# Designing an antibody Fv against a DUF465 protein

The target is a DUF465 domain-containing protein from Candidatus Lambdaproteobacteria, or possibly one domain of it. The site is largely helical and rich in charged side chains.

Target sequence: MEAKDRELLKTHRKSNYELDKLAKEHDELEAKISEMEHAKGLSPDDEIRLHKLKKRKLEGRERLEEIFQTLR

Starting Fv: VH: EVQLQQSGPELVKPGASVKMSCKASGYGAYGASIHWVKQKPGQGLEWIGFIVLLTGSTKYNEKFKGKATLTSDKSSSTAYMELSSLTSKDSAVYYCARYSTDYSGLDYWGQGTTLTVSS VL: DVLMTQTPLSLPVSLGDQASISCRSSQSLVYSDGNTKLEWYLQKPGQSPKLLIYKVSNRFSGVPDRFSGSGSGTDFTLKISRVEAEDLGVYYCFQSLHLPLTFGGGTKLEIK

This is the structural model for those sequences.
Amino acid sequence: MEAKDRELLKTHRKSNYELDKLAKEHDELEAKISEMEHAKGLSPDDEIRLHKLKKRKLEGRERLEEIFQTLR
Amino acid sequence: EVQLQQSGPELVKPGASVKMSCKASGYGAYGASIHWVKQKPGQGLEWIGFIVLLTGSTKYNEKFKGKATLTSDKSSSTAYMELSSLTSKDSAVYYCARYSTDYSGLDYWGQGTTLTVSS
Amino acid sequence: DVLMTQTPLSLPVSLGDQASISCRSSQSLVYSDGNTKLEWYLQKPGQSPKLLIYKVSNRFSGVPDRFSGSGSGTDFTLKISRVEAEDLGVYYCFQSLHLPLTFGGGTKLEIK
């Protein structure tokens, strides 16, 4: 994330529900993915879930970039 | 993006304990997984363990169980490592580093905390 | 514990030379998703380590394209096509799959 975009997030987060939600969701996904990547013996179902969490994290980042483009 | 600021150098006597800190700031800091790494003077890197700041979940290198204790304060995005029953073998630089789930690697490192255990 | 064996331990070079560093793991580093959890770090004198390469061959942001990683399973290589003064320091391979996570012993890249 560029420094300009960090300032946009800081400035608009309180008044923009979607920005705040995306930032919180990113933190939660980061924590969950980290725990799962270092767990021993993931089941095939756990591996599918891990993939979906990583995809959701990527989608959230893409949405943040779209919003930043409208604020620049 | 993420910045890791570690507490200052420590000079302690054998048998004491020390608690050092690693404060994460920036986007994604709250959800970060913080890994700790030991480096003795002029030597290589040794992984100690990690803590997930948001949940407090930990994993340790068995070699460091009983020596190192990892805790966190999620409200301040700060990880702590306490080293107990110190001996000269514990003299080292201790790094904290953030684990990235995108890269599956340690992408941001603190500046290191130097611990000197001296009689 | 997964043993990470680096060779050579010391690699003296002249500026502009190609450098090649080997890392071998005692176990496969291939994760169930097909990714191989092998990284390279550079520690310059007096500095913290910095991520250079992740997942065998992917350069981290800001890493020059003269750095390249390759390998598979248990046998990995880091190459520097033309060594510059800023490349000097100690290179570590690291496996991030098997607990405890383990570093290689390091390879010191230094001027002849």
């Amino acid at each position: 994330m560029e420094a300009k975009d960090r300032e946009l997030l800081k400035t608009h987060r309180k008044s923009n529900y979607e920005l705040d939600k995306l930032a919180k969701e990113h933190d939660e996904l980061e924590a969950k993915i980290s725990e799962m990547e270092h767990a021993k013996g993931l089941s095939p179902d756990d591996e599918i879930r891990l993939h979906k969490l990583k995809k959701r994290k990527l989608e959230g980042r893409e949405r943040l970039e779209e919003i930043f483009q409208t604020l620049r | 993006e993420v910045q890791l600021q570690q507490s200052g150098p420590e000079l302690v006597k054998p048998g004491a304990s020390v608690k050092m800190s690693c404060k994460a700031s920036g986007y994604g800091a709250y959800g970060a997984s913080i890994h700790w790494v030991k480096q003795k003077p002029g030597q290589g890197l040794e992984w100690i363990g990690f803590i997930v700041l948001l949940t407090g979940s930990t994993k340790y290198n068995e070699k460091f169980k009983g020596k190192a204790t990892l805790t966190s304060d999620k409200s301040s995005s700060t990880a702590y490592m306490e080293l107990s029953s110190l001996t000269s073998k514990d003299s080292a630089v201790y790094y904290c580093a953030r684990y990235s789930t995108d890269y599956s690697g340690l992408d941001y490192w603190g500046q290191g905390t130097t611990l000197t255990v001296s009689s | 514990d997964v043993l990470m064996t680096q060779t050579p331990l010391s690699l003296p070079v002249s500026l502009g030379d190609q450098a090649s560093i080997s890392c071998r793991s005692s176990q496969s580093l291939v994760y169930s998703d097909g990714n191989t959890k092998l990284e390279w770090y550079l520690q310059k004198p007096g500095q913290s380590p910095k991520l250079l390469i992740y997942k065998v061959s992917n350069r981290f942001s800001g890493v020059p394209d003269r750095f390249s990683g390759s390998g598979s399973g248990t046998d990995f290589t880091l190459k520097i096509s033309r060594v510059e003064a800023e490349d000097l320091g100690v290179y570590y391979c690291f496996q991030s799959l098997h607990l405890p996570l383990t570093f290689g012993g390091g390879t010191k890249l230094e001027i002849k």

All structures and binding outcomes here come from computation, not measurement. Numbering runs sequentially along each chain, without an antibody numbering scheme.

## Heavy-chain Y27→F/S100→L/T101→I

Heavy-chain Y27 packs against target M1, L9, A23, H26 and L64, while S100 grazes target E30. Heavy-chain T101 hydrogen-bonds to target E30 and K57 and rests on I33 and S34. Which way do Y27→F/S100→L/T101→I shift predicted affinity?

Sharply downward, with no reliable pose. Each substitution removes a hydroxyl, but their effects cannot be separated.

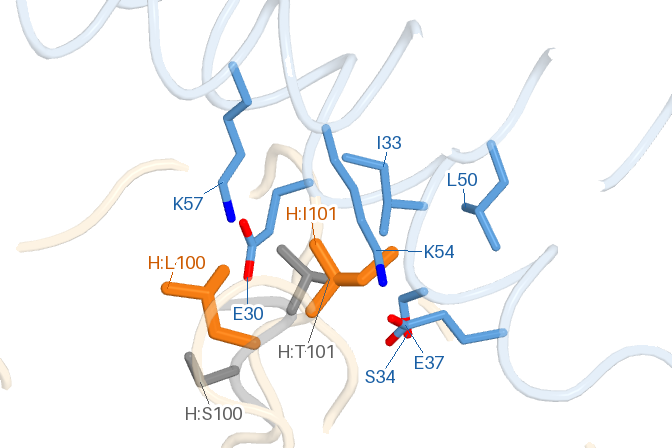
Heavy-chain T101→I and S100→L overlaid on the earlier pose near target E30, I33 and K57, with old side chains gray, new ones orange and target residues blue. These views use one predicted model apiece and draw its polar contacts as dashes; the description keeps to bonds found in a majority of the models.

## Light-chain Y31→L

In CDR-L1, Y31 leans on target L50. Does Y31→L make the modelled binder less sticky?

Yes, predicted binding weakens, and the pose becomes uncertain. Leucine may lack the reach or polar tip this position needs.

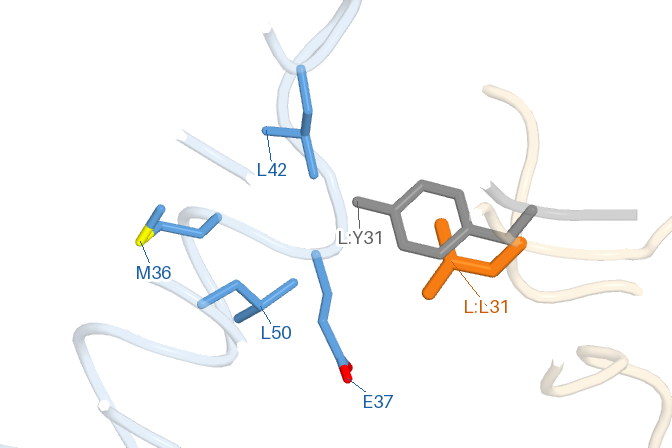
Light-chain Y31→L near target L42 and L50.

## Light-chain S96→N

In CDR-L3, S96 only brushes target H38. Does S96→N improve the predicted fit?

Yes, computed binding improves. Asparagine hydrogen-bonds to H38, probably because its amide reaches farther than serine's hydroxyl. This variant becomes the running best.

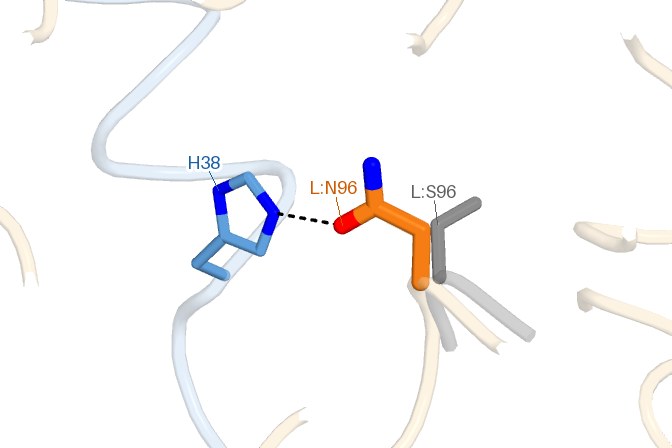
Light-chain S96→N beside target H38.

## Heavy-chain Y30→S

In CDR-H1, Y30 lies against target D27. Would Y30→S leave predicted binding unaffected?

Yes, essentially. Serine still meets D27, suggesting the ring adds little, although heavy-chain Y27 loses touch with target A23. The running best keeps tyrosine.

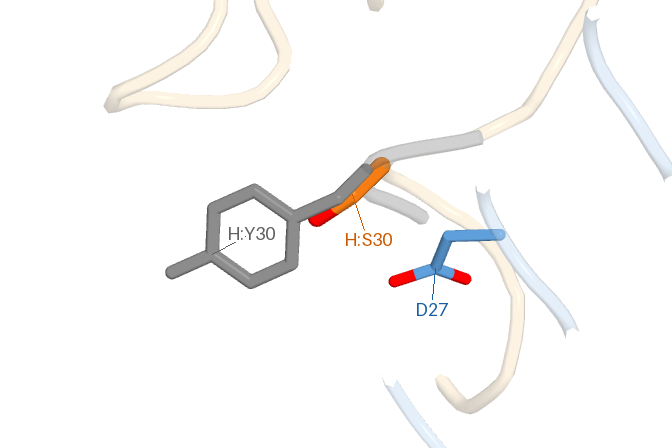
Heavy-chain Y30→S beside target D27.

## Light-chain Y31→R

In the running best, light-chain Y31 only skims target L42 and L50. In which direction does Y31→R move computed affinity?

Upward. Arginine forms a salt bridge with target E47, and light-chain S32 settles against the same glutamate. These gains apparently outweigh the costs: light-chain D33 now sits near the like-charged E47 and loses its bridge to target K54, and light-chain K37 loses its bridge to target E37. The substitution is carried forward.

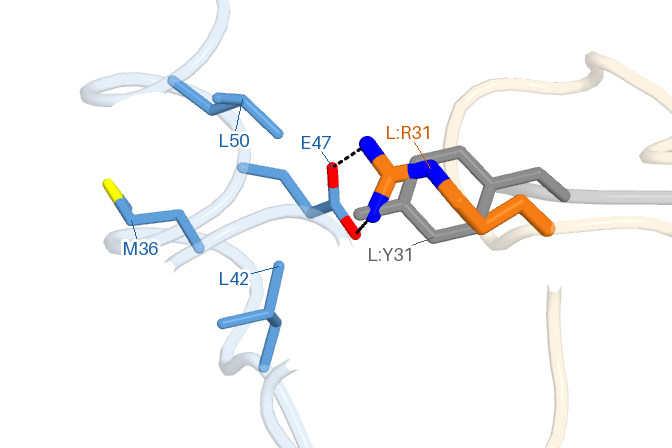
Light-chain Y31→R with target L42, E47 and L50.

## Heavy-chain Y27→R

The Y27 ring in CDR-H1 sits among target M1, L9, H26 and L64. Is the Y27→R variant expected to be less sticky?

Yes, predicted affinity drops. Arginine touches M1 and hydrogen-bonds to its backbone but leaves the other residues behind. A flexible, charged chain probably covers this mostly hydrophobic patch less well than a ring.

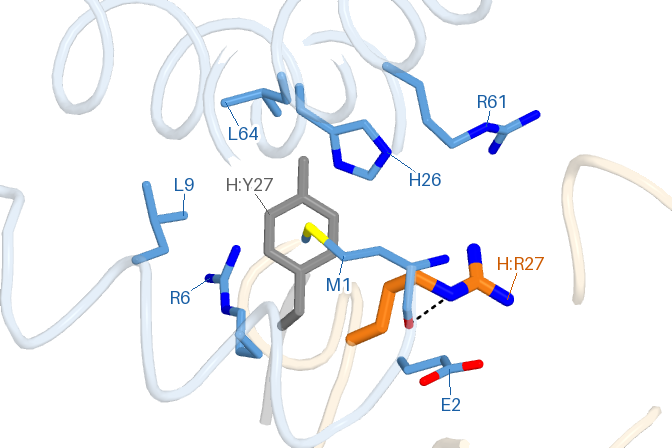
Heavy-chain Y27→R with target M1, L9, H26 and L64.

## Heavy-chain T101→G

In CDR-H3, T101 hydrogen-bonds to target E30 and K57 and nestles against I33 and S34. Does T101→G improve modelled complementarity?

No, predicted binding worsens. Glycine offers only a backbone hydrogen bond to E30. Light-chain K37 regains its bridge to target E37, but this apparently cannot replace threonine's hydroxyl and packing.

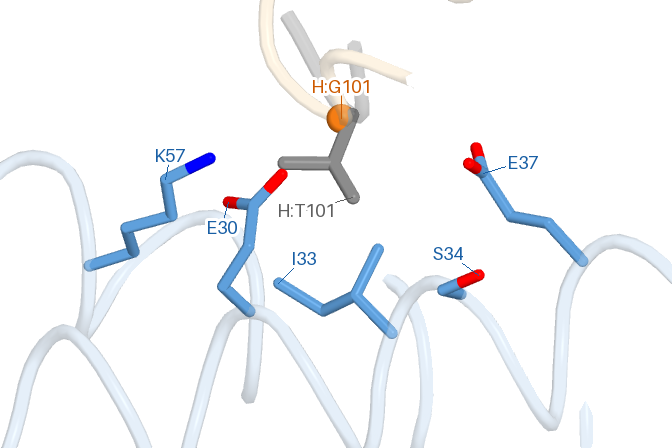
Heavy-chain T101→G with target E30, I33, S34 and K57.

## Heavy-chain Y27→R/G31→P/T55→N

Heavy-chain Y27 covers the hydrophobic patch, G31 makes a backbone-to-backbone hydrogen bond with target A31, and T55 hydrogen-bonds to target E35. Is computed binding indifferent to Y27→R/G31→P/T55→N?

No, it falls steeply, and the pose shifts. Heavy-chain N55 keeps the bond to E35, but R27 only grazes target A3, and P31, lacking a backbone NH, has no stable contact. Arginine is unfavorable alone, so the other substitutions or the shift may explain the larger loss.

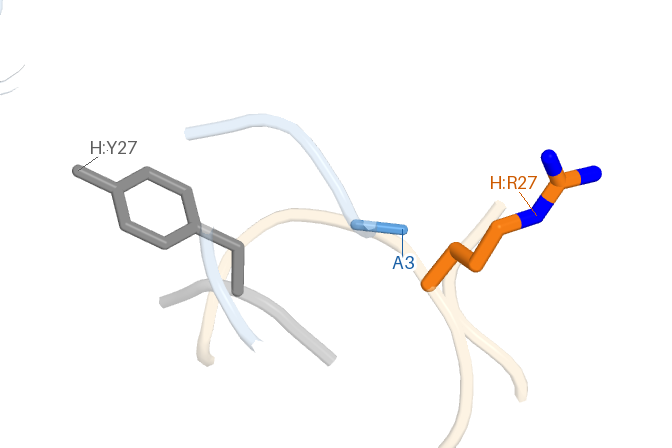
Heavy-chain Y27→R near target A3, with the old binder overlaid on the new pose.

## Heavy-chain S33→E/F50→L/S57→V

Heavy-chain S33 hydrogen-bonds to target S34, F50 rests on target H38, and S57 on target E35. Where do S33→E/F50→L/S57→V send predicted affinity?

Upward. The new glutamate packs against S34 and H38 and hydrogen-bonds to H38, while leucine and valine preserve their predecessors' contacts. The bond to histidine is a plausible cause, though this variant cannot assign credit. All three are carried forward.

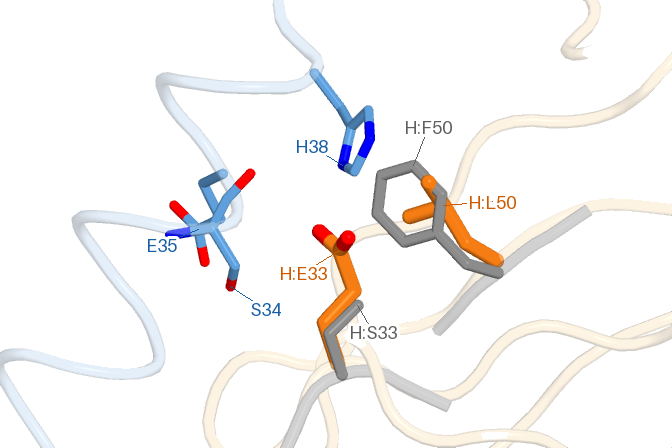
Heavy-chain S33→E and F50→L with target S34, E35 and H38.

## Heavy-chain E33→V

Heavy-chain E33 now lies against target S34 and hydrogen-bonds to H38. Does E33→V make the binder less sticky in the model?

Yes, much less. Valine touches only S34. Although heavy-chain H35 picks up contact with target H38, heavy-chain G31 loses its backbone bond and Y27 loses part of its patch. Glutamate's long, polar side chain seems both to engage H38 and to help seat CDR-H1.

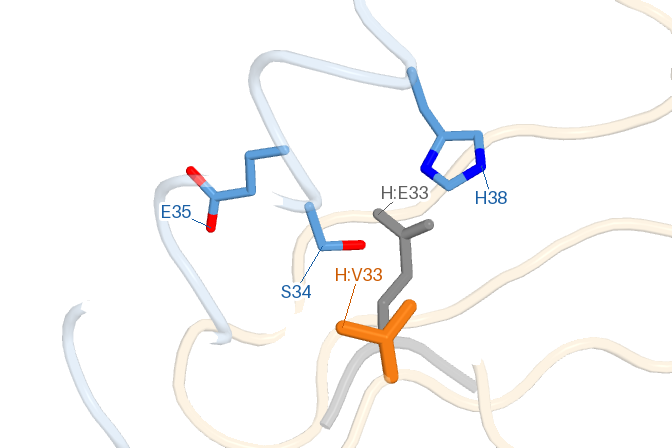
Heavy-chain E33→V with target S34 and H38.

## Heavy-chain Y30→N/V57→R and light-chain L99→R

Heavy-chain Y30 meets target D27, heavy-chain V57 meets target E35, and light-chain L99 brushes target H38. Do Y30→N/V57→R/L99→R improve the computed fit?

No, predicted binding is far weaker. Heavy-chain N30 and light-chain R99 keep similar contacts, and heavy-chain R57 gains a salt bridge to E35. However, heavy-chain V52 and T55 lose their packing and hydrogen bond, respectively, with E35, and heavy-chain L50 leaves H38. The added bulk may unsettle CDR-H2.

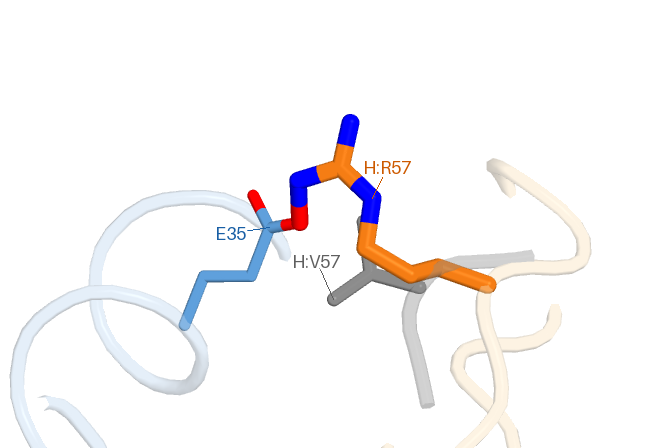
Heavy-chain V57→R beside target E35.

## Heavy-chain Y27→D and light-chain S32→D/L101→I

Heavy-chain Y27 fills its patch, here including target R6. Light-chain S32 hydrogen-bonds to target E47, and light-chain L101 packs against target H38. Would Y27→D/S32→D/L101→I leave predicted binding as it is?

No, it drops greatly, with no dependable pose. Aspartates in a hydrophobic patch and beside E47 are both plausible liabilities, but neither is tested alone.

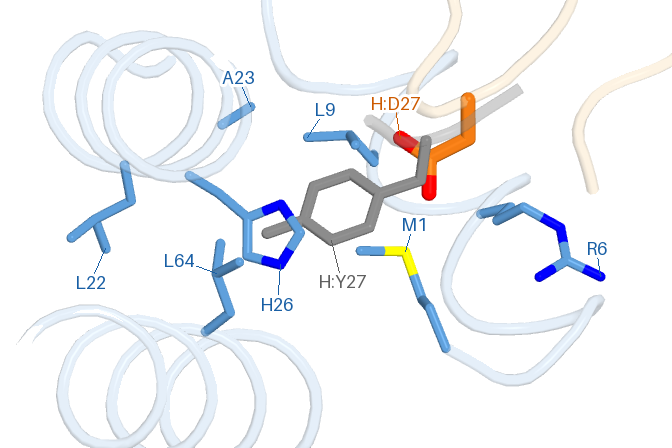
Heavy-chain Y27→D with target M1, L9, H26 and L64.

## Heavy-chain G31→A/T101→S and light-chain N96→Y

Heavy-chain G31 bonds to the backbone of target A31, heavy-chain T101 to target E30 and K57, and light-chain N96 to target H38. Which way is affinity expected to move with G31→A/T101→S/N96→Y?

Far downward, and the model cannot place the binder confidently. Alanine or tyrosine might crowd the interface, and serine lacks threonine's methyl group, but the cause remains unresolved.

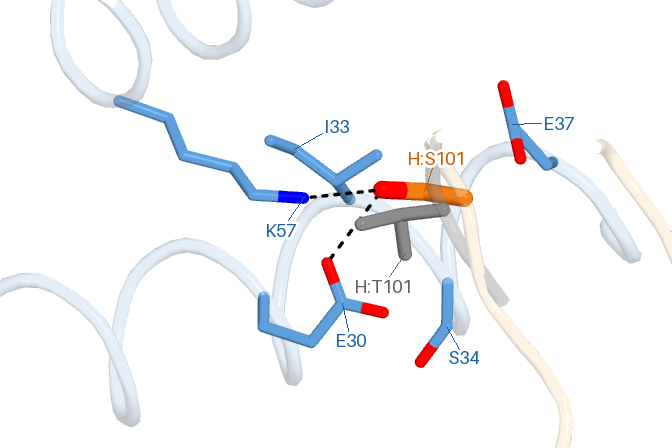
Heavy-chain T101→S with target E30, I33 and K57.

## Heavy-chain G31→N/V52→N and light-chain D33→Q

Heavy-chain G31 holds the backbone of target A31, heavy-chain V52 packs against target A31 and E35, and light-chain D33 lies near the like-charged target E47. Is the G31→N/V52→N/D33→Q variant predicted to be less sticky?

Yes, by a wide margin. Heavy-chain N52 hydrogen-bonds to the A31 backbone but leaves E35, and neither heavy-chain N31 nor light-chain Q33 keeps a stable contact. Heavy-chain Y27 also loses target A23, H26 and L64. A displaced CDR-H1 may outweigh any relief from charge repulsion.

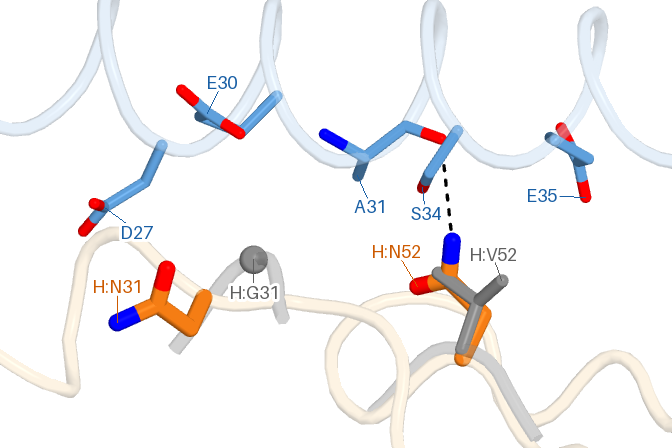
Heavy-chain V52→N and G31→N with target A31 and E35.

## Heavy-chain Y99→T and light-chain S32→R/L101→Q

Heavy-chain Y99 spans target S34, E37 and H38, hydrogen-bonding to E37. Light-chain S32 bonds to target E47, and light-chain L101 touches target H38. Do Y99→T/S32→R/L101→Q improve modelled complementarity?

No, computed binding is much worse, and no trustworthy pose emerges. Removing the tyrosine ring and the leucine could strip packing from H38, though neither change is isolated.

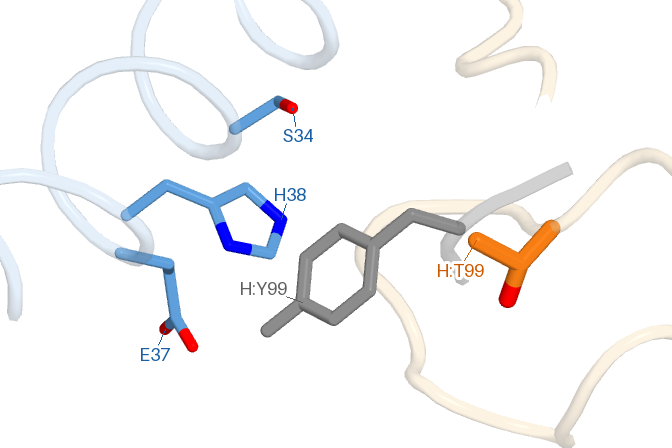
Heavy-chain Y99→T with target S34, E37 and H38.

## Heavy-chain L54→P

In CDR-H2, L54 covers target E28 and A31. Would L54→P leave expected affinity unchanged?

No, it is predicted to drop. Proline retains A31 but loses E28, probably through its shorter reach or constrained backbone. Elsewhere, heavy-chain R98 gains a salt bridge to target E30, while light-chain S32 loses packing with target E47.

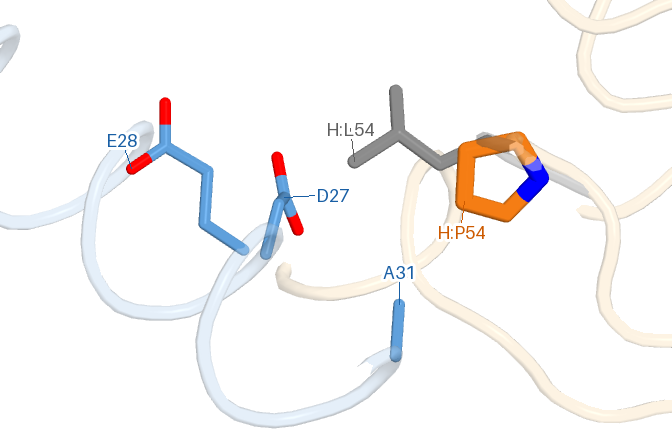
Heavy-chain L54→P with target E28 and A31.

## The resulting design

The best design combines heavy-chain S33→E/F50→L/S57→V with light-chain Y31→R/S96→N. It is predicted to bind far better than the start, with a confidently modelled interface.

Final Fv: VH: EVQLQQSGPELVKPGASVKMSCKASGYGAYGAEIHWVKQKPGQGLEWIGLIVLLTGVTKYNEKFKGKATLTSDKSSSTAYMELSSLTSKDSAVYYCARYSTDYSGLDYWGQGTTLTVSS VL: DVLMTQTPLSLPVSLGDQASISCRSSQSLVRSDGNTKLEWYLQKPGQSPKLLIYKVSNRFSGVPDRFSGSGSGTDFTLKISRVEAEDLGVYYCFQNLHLPLTFGGGTKLEIK

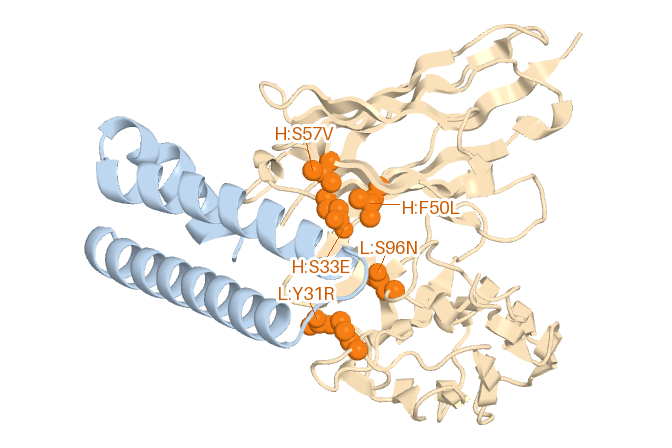
The final complex, with the target pale blue, the binder pale orange and side chains that differ from the start as orange spheres.

## What this target wants

The predictions favor an aromatic ring at heavy-chain 27 for the target patch around M1, L9 and L64, threonine at heavy-chain 101 for target E30 and K57, and leucine at heavy-chain 54 for target E28 and A31. They favor hydrogen-bonding partners that reach target H38, namely heavy-chain E33 and light-chain N96, and arginine at light-chain 31 to pair with target E47. Heavy-chain 30 tolerates serine.

With less direct evidence, they support keeping heavy-chain G31 for its backbone bond, Y99 against target E37 and H38, D102 paired with target K57 and R61, and compact CDR-H2 side chains around target E35. They disfavor charge at heavy-chain 27, valine at heavy-chain 33, proline at heavy-chain 54, glycine at heavy-chain 101, leucine at light-chain 31, and new salt bridges that come at the expense of close packing.